The target was a glycoside hydrolase family 19 catalytic domain-containing protein from Pseudomonadota.

Target sequence: MILSPIQIMRIVPRCPDEIAWTAGLNEALREFGIESRLQVAHLLAQLAHESAEFTRLVESLTYTSAERILSVWPSRFWLPSPQQPTCPAGKRDARGFVRAPVLLASYVYAGRNGNGAENTSDGFRFRGRGPIQITGRSNYARCGQALGLPLIEQPDLLTDPDVGARAAAWFWTDRKIGPLADANDIEAVTRKINGGTHGLDDRRRYLQTAMRVLS

Starting binder: RLSEESLEELKDIKDPQLYLKEYVKERKESGDDDEDDSIDDMVYVSNIRFPGHLFTKEDLEKYL

Modelled complex:
Amino acid sequence: MILSPIQIMRIVPRCPDEIAWTAGLNEALREFGIESRLQVAHLLAQLAHESAEFTRLVESLTYTSAERILSVWPSRFWLPSPQQPTCPAGKRDARGFVRAPVLLASYVYAGRNGNGAENTSDGFRFRGRGPIQITGRSNYARCGQALGLPLIEQPDLLTDPDVGARAAAWFWTDRKIGPLADANDIEAVTRKINGGTHGLDDRRRYLQTAMRVLS
Amino acid sequence: RLSEESLEELKDIKDPQLYLKEYVKERKESGDDDEDDSIDDMVYVSNIRFPGHLFTKEDLEKYL
């Protein structure tokens, strides 16, 4: 299947540089053998949701509210209250991480997905990038090996449309998402990508649009 | 894991019971195996957001 820039703009009207993304997606689909209209529609729906229509390619870790930091990572942070007036062992004061994306990512992503300890800053260095949000040192390494690209040394390559599209197609294939899309099982596809069902209604709307446009 | 859009929607909720319902829903839907979301932590977060309300574990359990 070959996508046109007109089709991309109808599915994801906010996409910046639709010519570059269309070219990158077509080469990625060819490289990884993603050919069916149904699989392509599911893939586009997921990328549209994950990247806010290709407008958000790098995870933002700049938080302006300690309450929001706490609400996202309730097991990792603390804020004072009458019930908990002092910070318990194993948690950090959320106020120290407001407007501090390097500190926040380094702490919350330490030791996850092959990242080193907090003092390495791996959590920030290997934060989510690209339309599928490749995250973590191990995933950057695996993706880089599969694409033949130095993603550990040059993580920002994942924000280029050609590399970002290839990374998305690689992830789709590596996680064996294609058969789930062939069954038209958007909930199962979503769980493979997100780990849960967040935004499922939004993903369904994108899928419906993509199926109509690619008909 | 909670997205930026989900967090913005929760931020604007002024009704304590609606906030509780939506926060529990978002935590359940996140599917983040690396985050241990205990009932105690969710009660604590909800009470920080609405300090005069004093949510209990029982309040959260009806949405689990």
């Amino acid at each position: 299947m070959i996508l046109s820039p007109i089709q991309i703009m109808r599915i994801v009207p906010r996409c910046p540089d639709e010519i570059a993304w269309t070219a990158g997606l077509n080469e990625a689909l060819r490289e990884f053998g993603i050919e069916s209209r149904l699989q392509v529609a599911h893939l586009l729906a997921q990328l549209a949701h994950e990247s806010a229509e290709f407008t958000r390619l790098v995870e933002s870790l700049t938080y302006t509210s300690a309450e929001r930091i706490l609400s996202v990572w309730p097991s990792r942070f603390w804020l004072p209250s009458p019930q908990q007036p002092t910070c318990p062992a194993g948690k950090r004061d959320a106020r120290g991480f407001v407007r501090a994306p390097v500190l926040l990512a380094s702490y919350v992503y330490a030791g996850r997905n092959g990242n080193g300890a907090e003092n390495t800053s791996d959590g920030f260095r290997f934060r989510g990038r690209g339309p599928i949000q490749i995250t973590g040192r191990s995933n950057y390494a695996r993706c880089g090996q599969a694409l033949g690209l130095p993603l550990i040394e040059q993580p920002d390559l994942l924000t280029d449309p050609d590399v970002g599209a290839r990374a998305a197609a690689w992830f789709w294939t590596d996680r064996k998402i294609g058969p789930l899309a062939d069954a038209n099982d958007i909930e199962a596809v979503t769980r493979k990508i997100n780990g849960g069902t967040h935004g499922l209604d939004d993903r369904r709307r994108y899928l419906q649009t993509a199926m109509r446009v690619l008909s | 894991r909670l997205s930026e859009e989900s967090l913005e929607e929760l931020k604007d909720i002024k009704d304590p019971q609606l906030y509780l319902k939506e926060y529990v829903k978002e935590r359940k839907e996140s599917g983040d195996d690396d985050e241990d979301d205990s009932i105690d932590d969710m009660v604590y977060v909800s009470n920080i957001r609405f300090p005069g309300h004093l949510f209990t574990k029982e309040d959260l359990e009806k949405y689990l």

All structures and effects on binding described here were computed, and none was tested by experiment.

The first round made two mutations in the binder's third helix, D41N and R49F, and the pair scored above the starting design. D41 had rested on target P74 and formed a salt bridge with target K91; asparagine kept the proline contact and gave up the bridge. F49 lay against target E67, as the arginine had. Elsewhere, binder D36 reached target W73, and binder K11 moved away from the like charge of target R68. Neither mutation could be credited alone, and both went into the current lead.

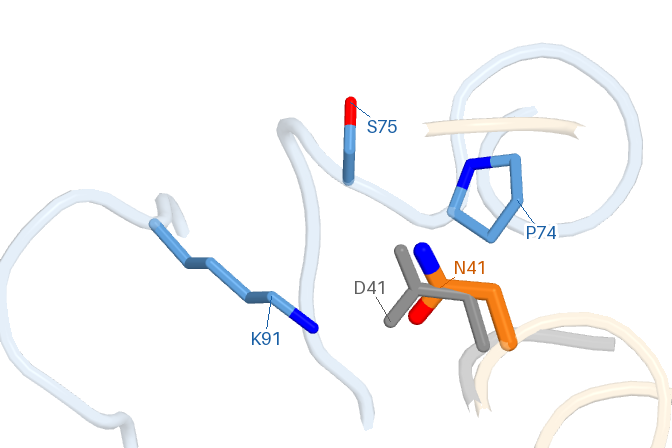
D41N beside target P74, S75 and K91, with the old side chain in gray, the new one in orange and target residues in blue. Here and below, any dashes link polar atoms that lie close in one sampled model; some don't hold up in repeat predictions, and the text doesn't count them.

Round two combined Y23W with N41Y, and the model found this variant far less likely to bind. Y23, in the second helix, had lain against target S71 and hydrogen-bonded to its backbone, while N41 had touched target P74. The variant could not be placed reliably on the target. Losing the tyrosine hydroxyl or adding bulk at either site might have been responsible. Both mutations were dropped.

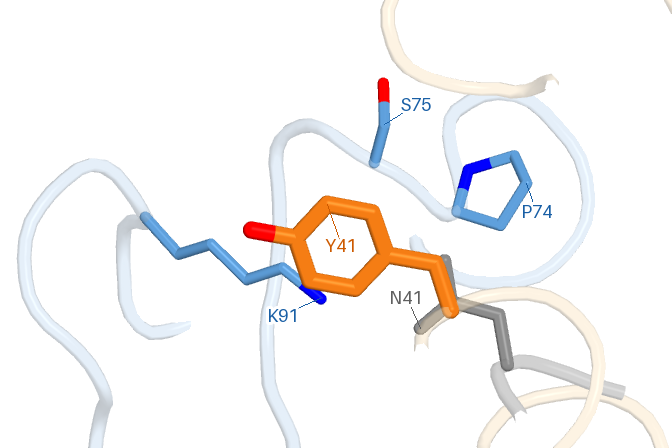
N41Y with target P74, S75 and K91.

I48Y, in round three, scored above the current lead. Isoleucine in the third helix had touched two target leucines, L70 and L79. Tyrosine kept both and extended to target E67 and S81, while binder N41 picked up target S75. The larger ring probably covered more of this patch, offering a nonpolar face to the leucines and a hydroxyl to their polar surroundings. Y48 was carried forward.

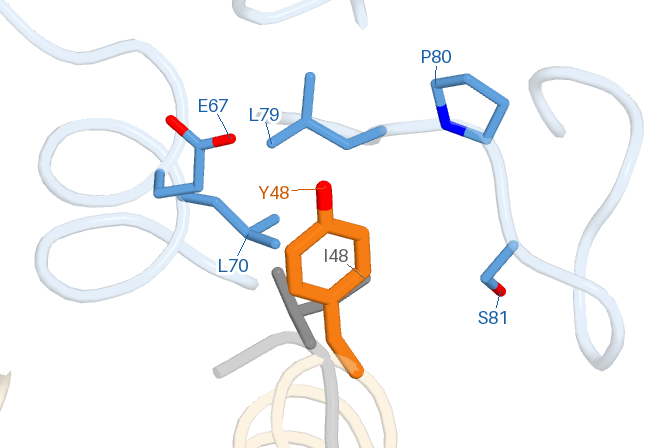
I48Y among target E67, L70, L79, P80 and S81.

Round four tried E4D in the first helix, and the design scored about level with the current lead. Glutamate had touched target Y63 and R68, formed a salt bridge with R68 and hydrogen-bonded to target T64. The shorter aspartate lost the T64 bonds but kept the rest and added a backbone hydrogen bond with R68. Either acid seemed able to partner the arginine, and E4 stayed.

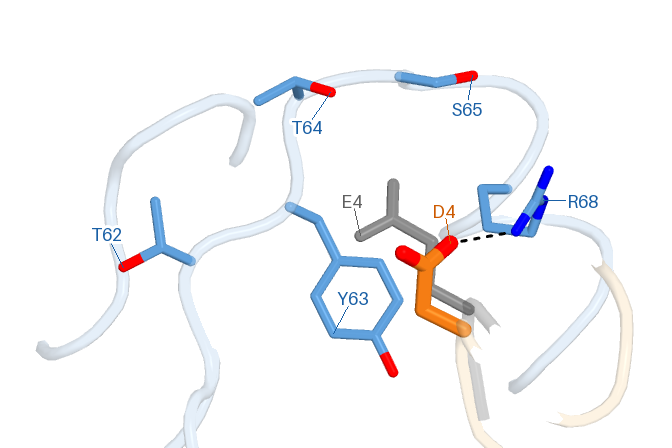
E4D near target Y63, T64 and R68.

With D34N and E35L in round five, the binder became far less likely to bind, by the model. Both sat in the acidic loop between the second and third helices, where D34 had only grazed target R112 and E35 had leaned on target S75. No dependable complex emerged. Such light contacts hardly explained so large a drop, though removing two negative charges might have altered the loop's shape or its attraction to nearby target arginines. Neither change was kept.

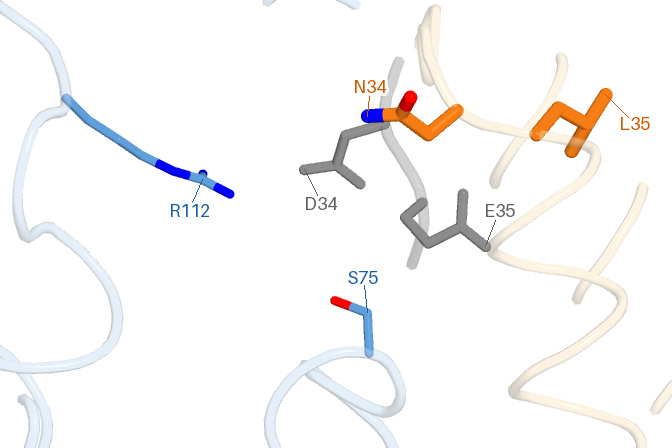
D34N and E35L with target S75 and R112, the variant overlaid on the earlier design's pose.

Round six introduced E35I and D36I in the same loop, and the result scored far below the current lead. Beyond the contact between E35 and target S75, D36 had nestled against target W73 and P74 and hydrogen-bonded to both the backbone and side chain of S75. Isoleucine's side chain could make no such bonds, a plausible reason why the model found no convincing placement, although the two mutations were not separated. Both acids remained.

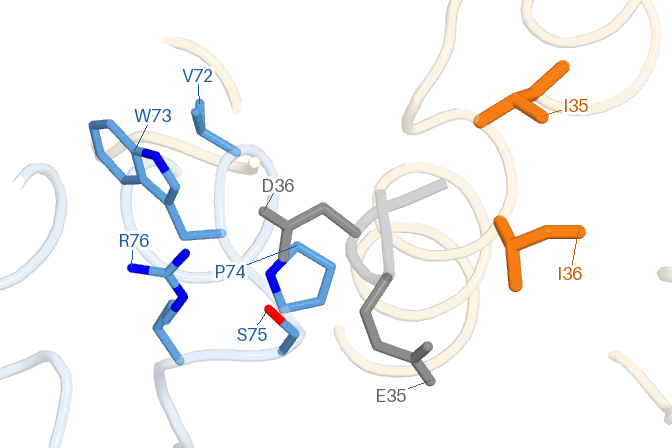
E35I and D36I near target W73, P74 and S75, with the variant superimposed on the earlier design's pose.

In round seven, Y48R left the binder far less likely to bind, according to the model. Tyrosine had covered target E67, L70, L79 and S81, whereas the arginine variant had no well-defined position. Arginine might in principle have paired with E67, but the two leucines apparently favored a hydrophobic partner, as both isoleucine and tyrosine had been. Y48 was retained.

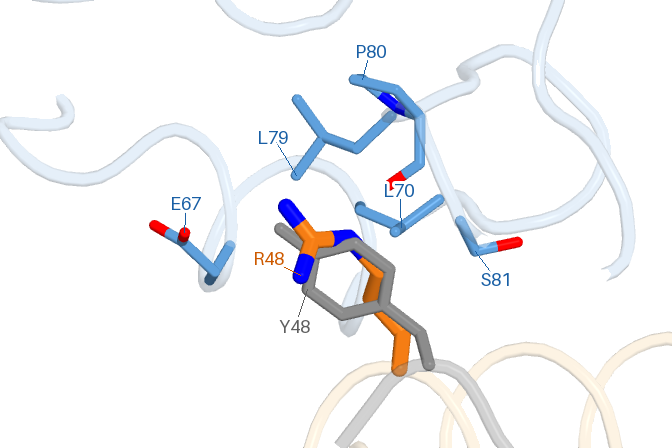
Y48R with target E67, L70, L79, P80 and S81.

Round eight paired Y23A with L54Y and scored far below the current lead. Alanine removed the hydroxyl that had bonded to the backbone of target S71, while L54, in a loop after the third helix, had merely brushed target Q83. The predicted arrangement became unreliable. Both larger and smaller replacements for Y23 had now accompanied steep drops, suggesting that the tyrosine mattered, though each had come with a second mutation. The pair was discarded.

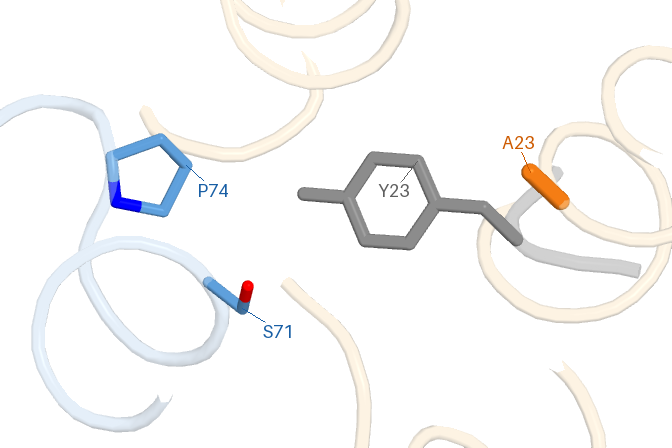
Y23A beside target S71 and P74.

E35Y came alone in round nine, and the model rated it far less likely to bind. The glutamate's contact with target S75 gave way to a complex that could not be predicted with confidence. This time position 35 was isolated as the cause. Leucine, isoleucine and tyrosine had all replaced a charge with a more hydrophobic group, so the loop perhaps needed an acidic or highly polar residue here. E35 stayed.

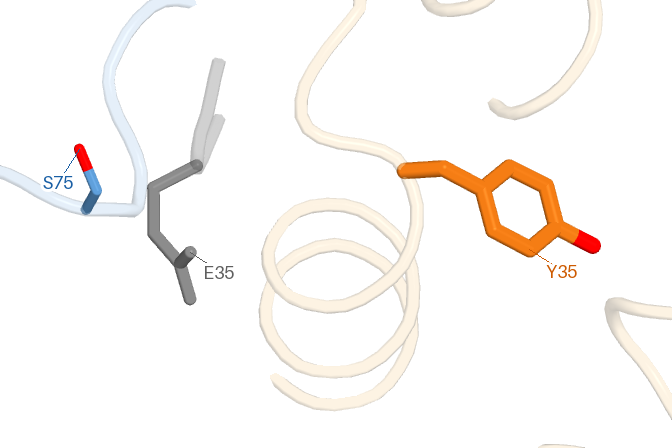
E35Y near target S75, with the variant laid over the earlier design's pose.

Round ten tested N41F, which scored far below the current lead. Asparagine had fitted against target P74 and S75; with phenylalanine, the binder found no settled place. Aromatic rings often stack well on proline, but this result, like the earlier variant containing Y41, suggested that the spot was too tight or too polar for one. N41 was kept.

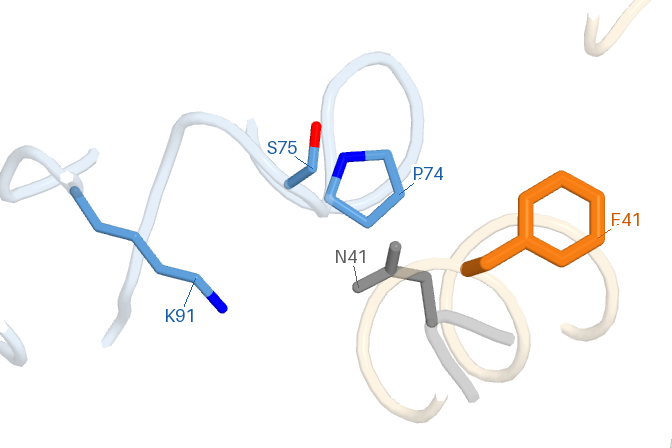
N41F with target P74, S75 and K91.

The mutation in round eleven was L60V, and it made the design far more likely to bind, by the model. Neither leucine nor valine at this position in the fourth helix made steady contact with the target, and the only change seen elsewhere was a lost hydrogen bond between binder E4 and target T64. The contacts did not explain the gain, which might have come from the binder's own packing. V60 joined the current lead.

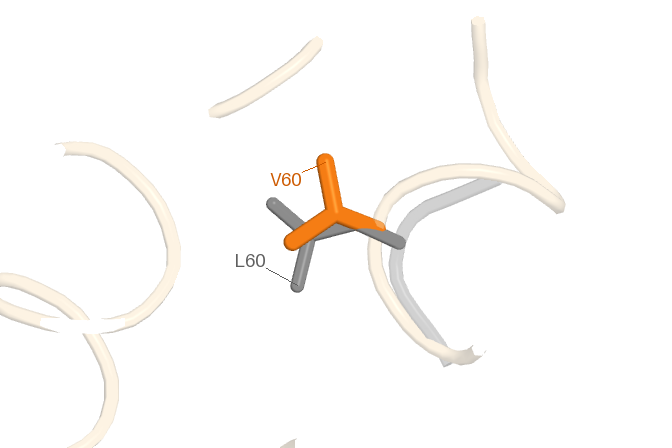
L60V, with no target residue close enough to be drawn.

Y44E, in round twelve, scored below the current lead. From the third helix, tyrosine had pressed against target L70 and Q84 and hydrogen-bonded to the backbone of target L79. Glutamate instead made a hydrogen bond to Q84 and a salt bridge with target K91. These apparently did not make up for the ring's packing and its backbone bond, and Y44 stayed.

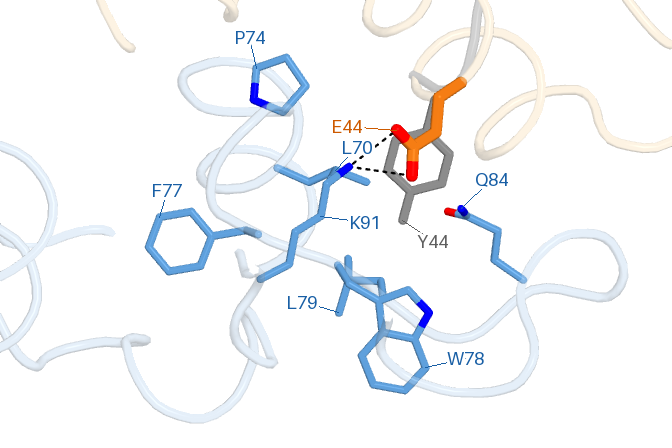
Y44E among target L70, L79, Q84 and K91.

Round thirteen brought S6L and N41Q together, and the model judged the pair less likely to bind. In the first helix, leucine touched target H198 as serine had. Glutamine preserved the contacts with target P74 and S75 and added a hydrogen bond to target K91. The contacts gave no clear reason for the decline, and either mutation could have caused it. Neither was adopted.

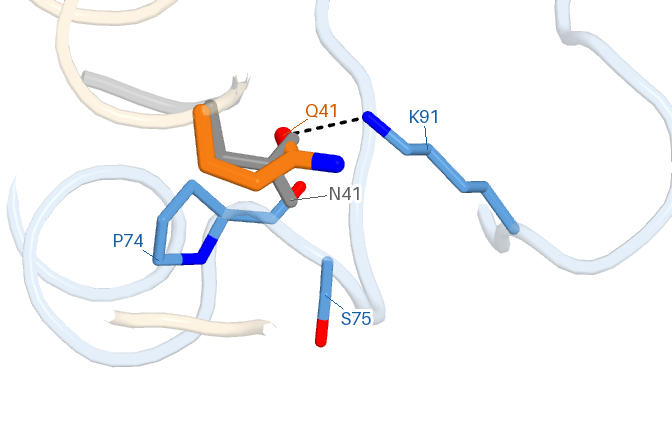
N41Q beside target P74, S75 and K91.

In round fourteen, Y44N scored below the current lead. The short amide only skimmed target Q84 and K91, losing the tyrosine's contact with target L70 and its bond to the L79 backbone. As with glutamate, a polar group without the ring seemed a poor substitute, and the tyrosine remained.

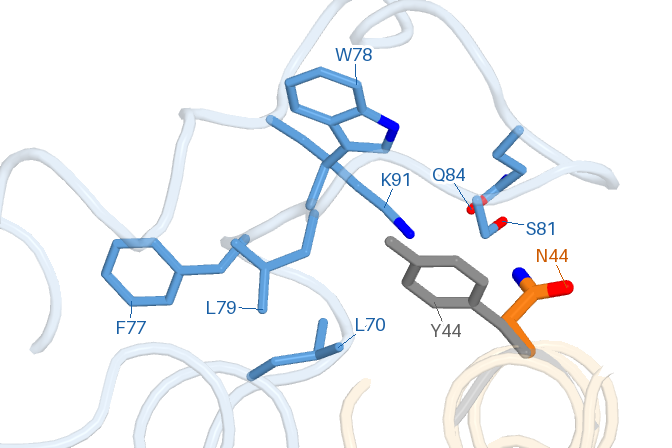
Y44N near target L70, L79, Q84 and K91.

Round fifteen combined N41A and Y44M, giving a design less likely to bind, by the model. Alanine still touched target P74 but lost S75. Methionine reached target L70 and P74, yet lacked the Q84 contact and the L79 backbone bond. All three replacements for Y44 had lost that bond, which hinted at its importance, although A41 might have shared the blame here. Both mutations were set aside.

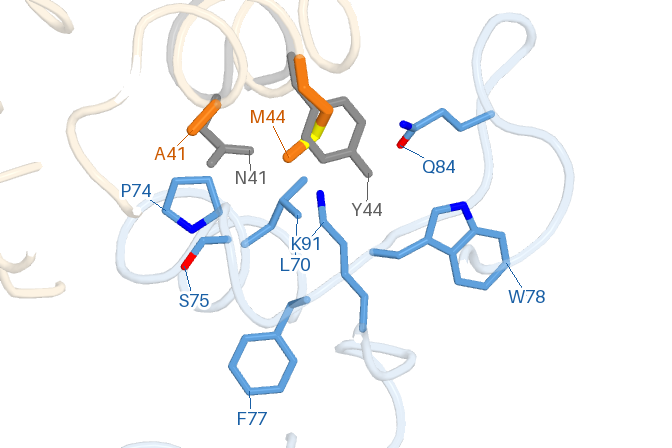
N41A and Y44M with target L70, P74, S75, Q84 and K91.

R1P and S46A, in round sixteen, scored above the current lead. At the binder's N-terminus, arginine had grazed target T135, N194 and H198, while proline lightly touched target V72 and W73. Position 46, in the third helix, had no steady target contact before or after. Elsewhere, binder S3 gained a hydrogen bond to target H198 and binder D33 a salt bridge with target R112, while binder E4 and L7 lost some packing. A repositioned terminus or alanine's preference for helices might have helped, and both mutations were carried forward.

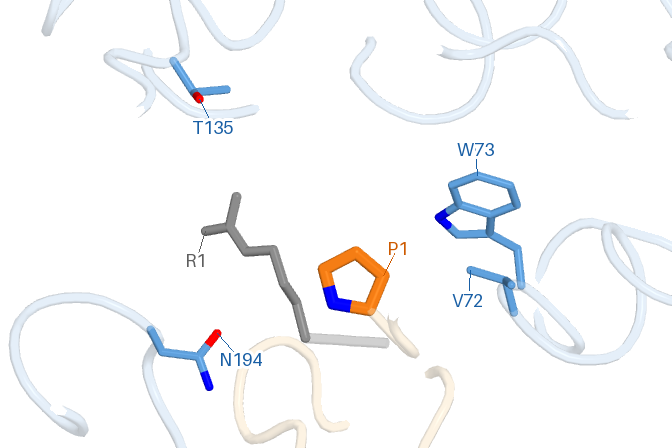
R1P near target V72, W73, T135 and N194.

Round seventeen made S38E, which scored far below the current lead. Neither residue at this loop position touched the target steadily, but other contacts shifted. Binder D33 lost its bridge to target R112, binder D36 left target W73, and binder R27 traded its bond to the target S71 backbone for contact with P74. A longer, charged side chain in an already acidic stretch might have rearranged the loop. S38 was retained.

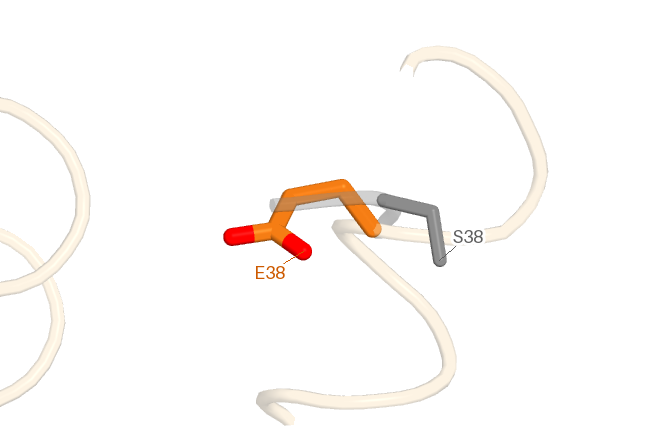
S38E, with no target residue near enough to be shown.

The best design overall was the one from round sixteen, carrying R1P, D41N, S46A, I48Y, R49F and L60V. It scored far above the start, and its interface was predicted with confidence.

Final binder: PLSEESLEELKDIKDPQLYLKEYVKERKESGDDDEDDSIDNMVYVANYFFPGHLFTKEDVEKYL

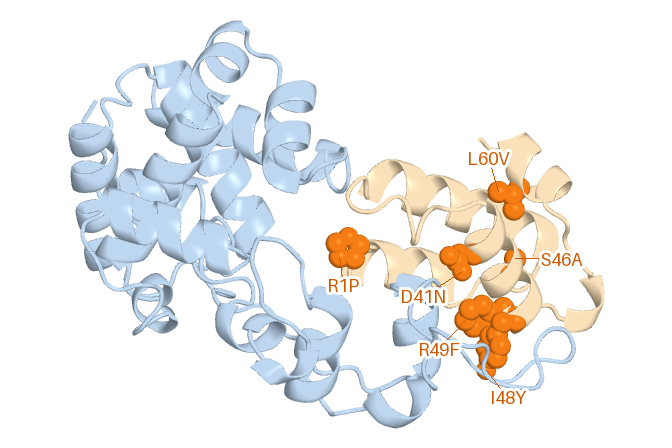
The final complex, with the target in pale blue, the binder in pale orange and side chains that differ from the start as orange spheres.

The predictions favored a binder that covered target L70 and L79 with two tyrosines, Y44 bonding to the L79 backbone and Y48 to target E67, with F49 alongside. Position 41 suited a compact amide touching target P74 and S75 and bonding to K91. Binder Y23 and R27 supplied hydrogen bonds to the target backbone at S71 and V72, though neither was tested alone. Around this core, binder D36 bonded to target S75, the acids E8 and D33 paired with target R68 and R112, and binder S3, S6 and E29 engaged target H198.

The model disfavored an aromatic ring at binder position 41, arginine at 48, small or charged replacements for Y44, hydrophobic replacements for E35 and an extra acid at 38. It also favored valine at 60 and serine at 38, two positions that made no steady contact with the target yet strongly affected predicted binding.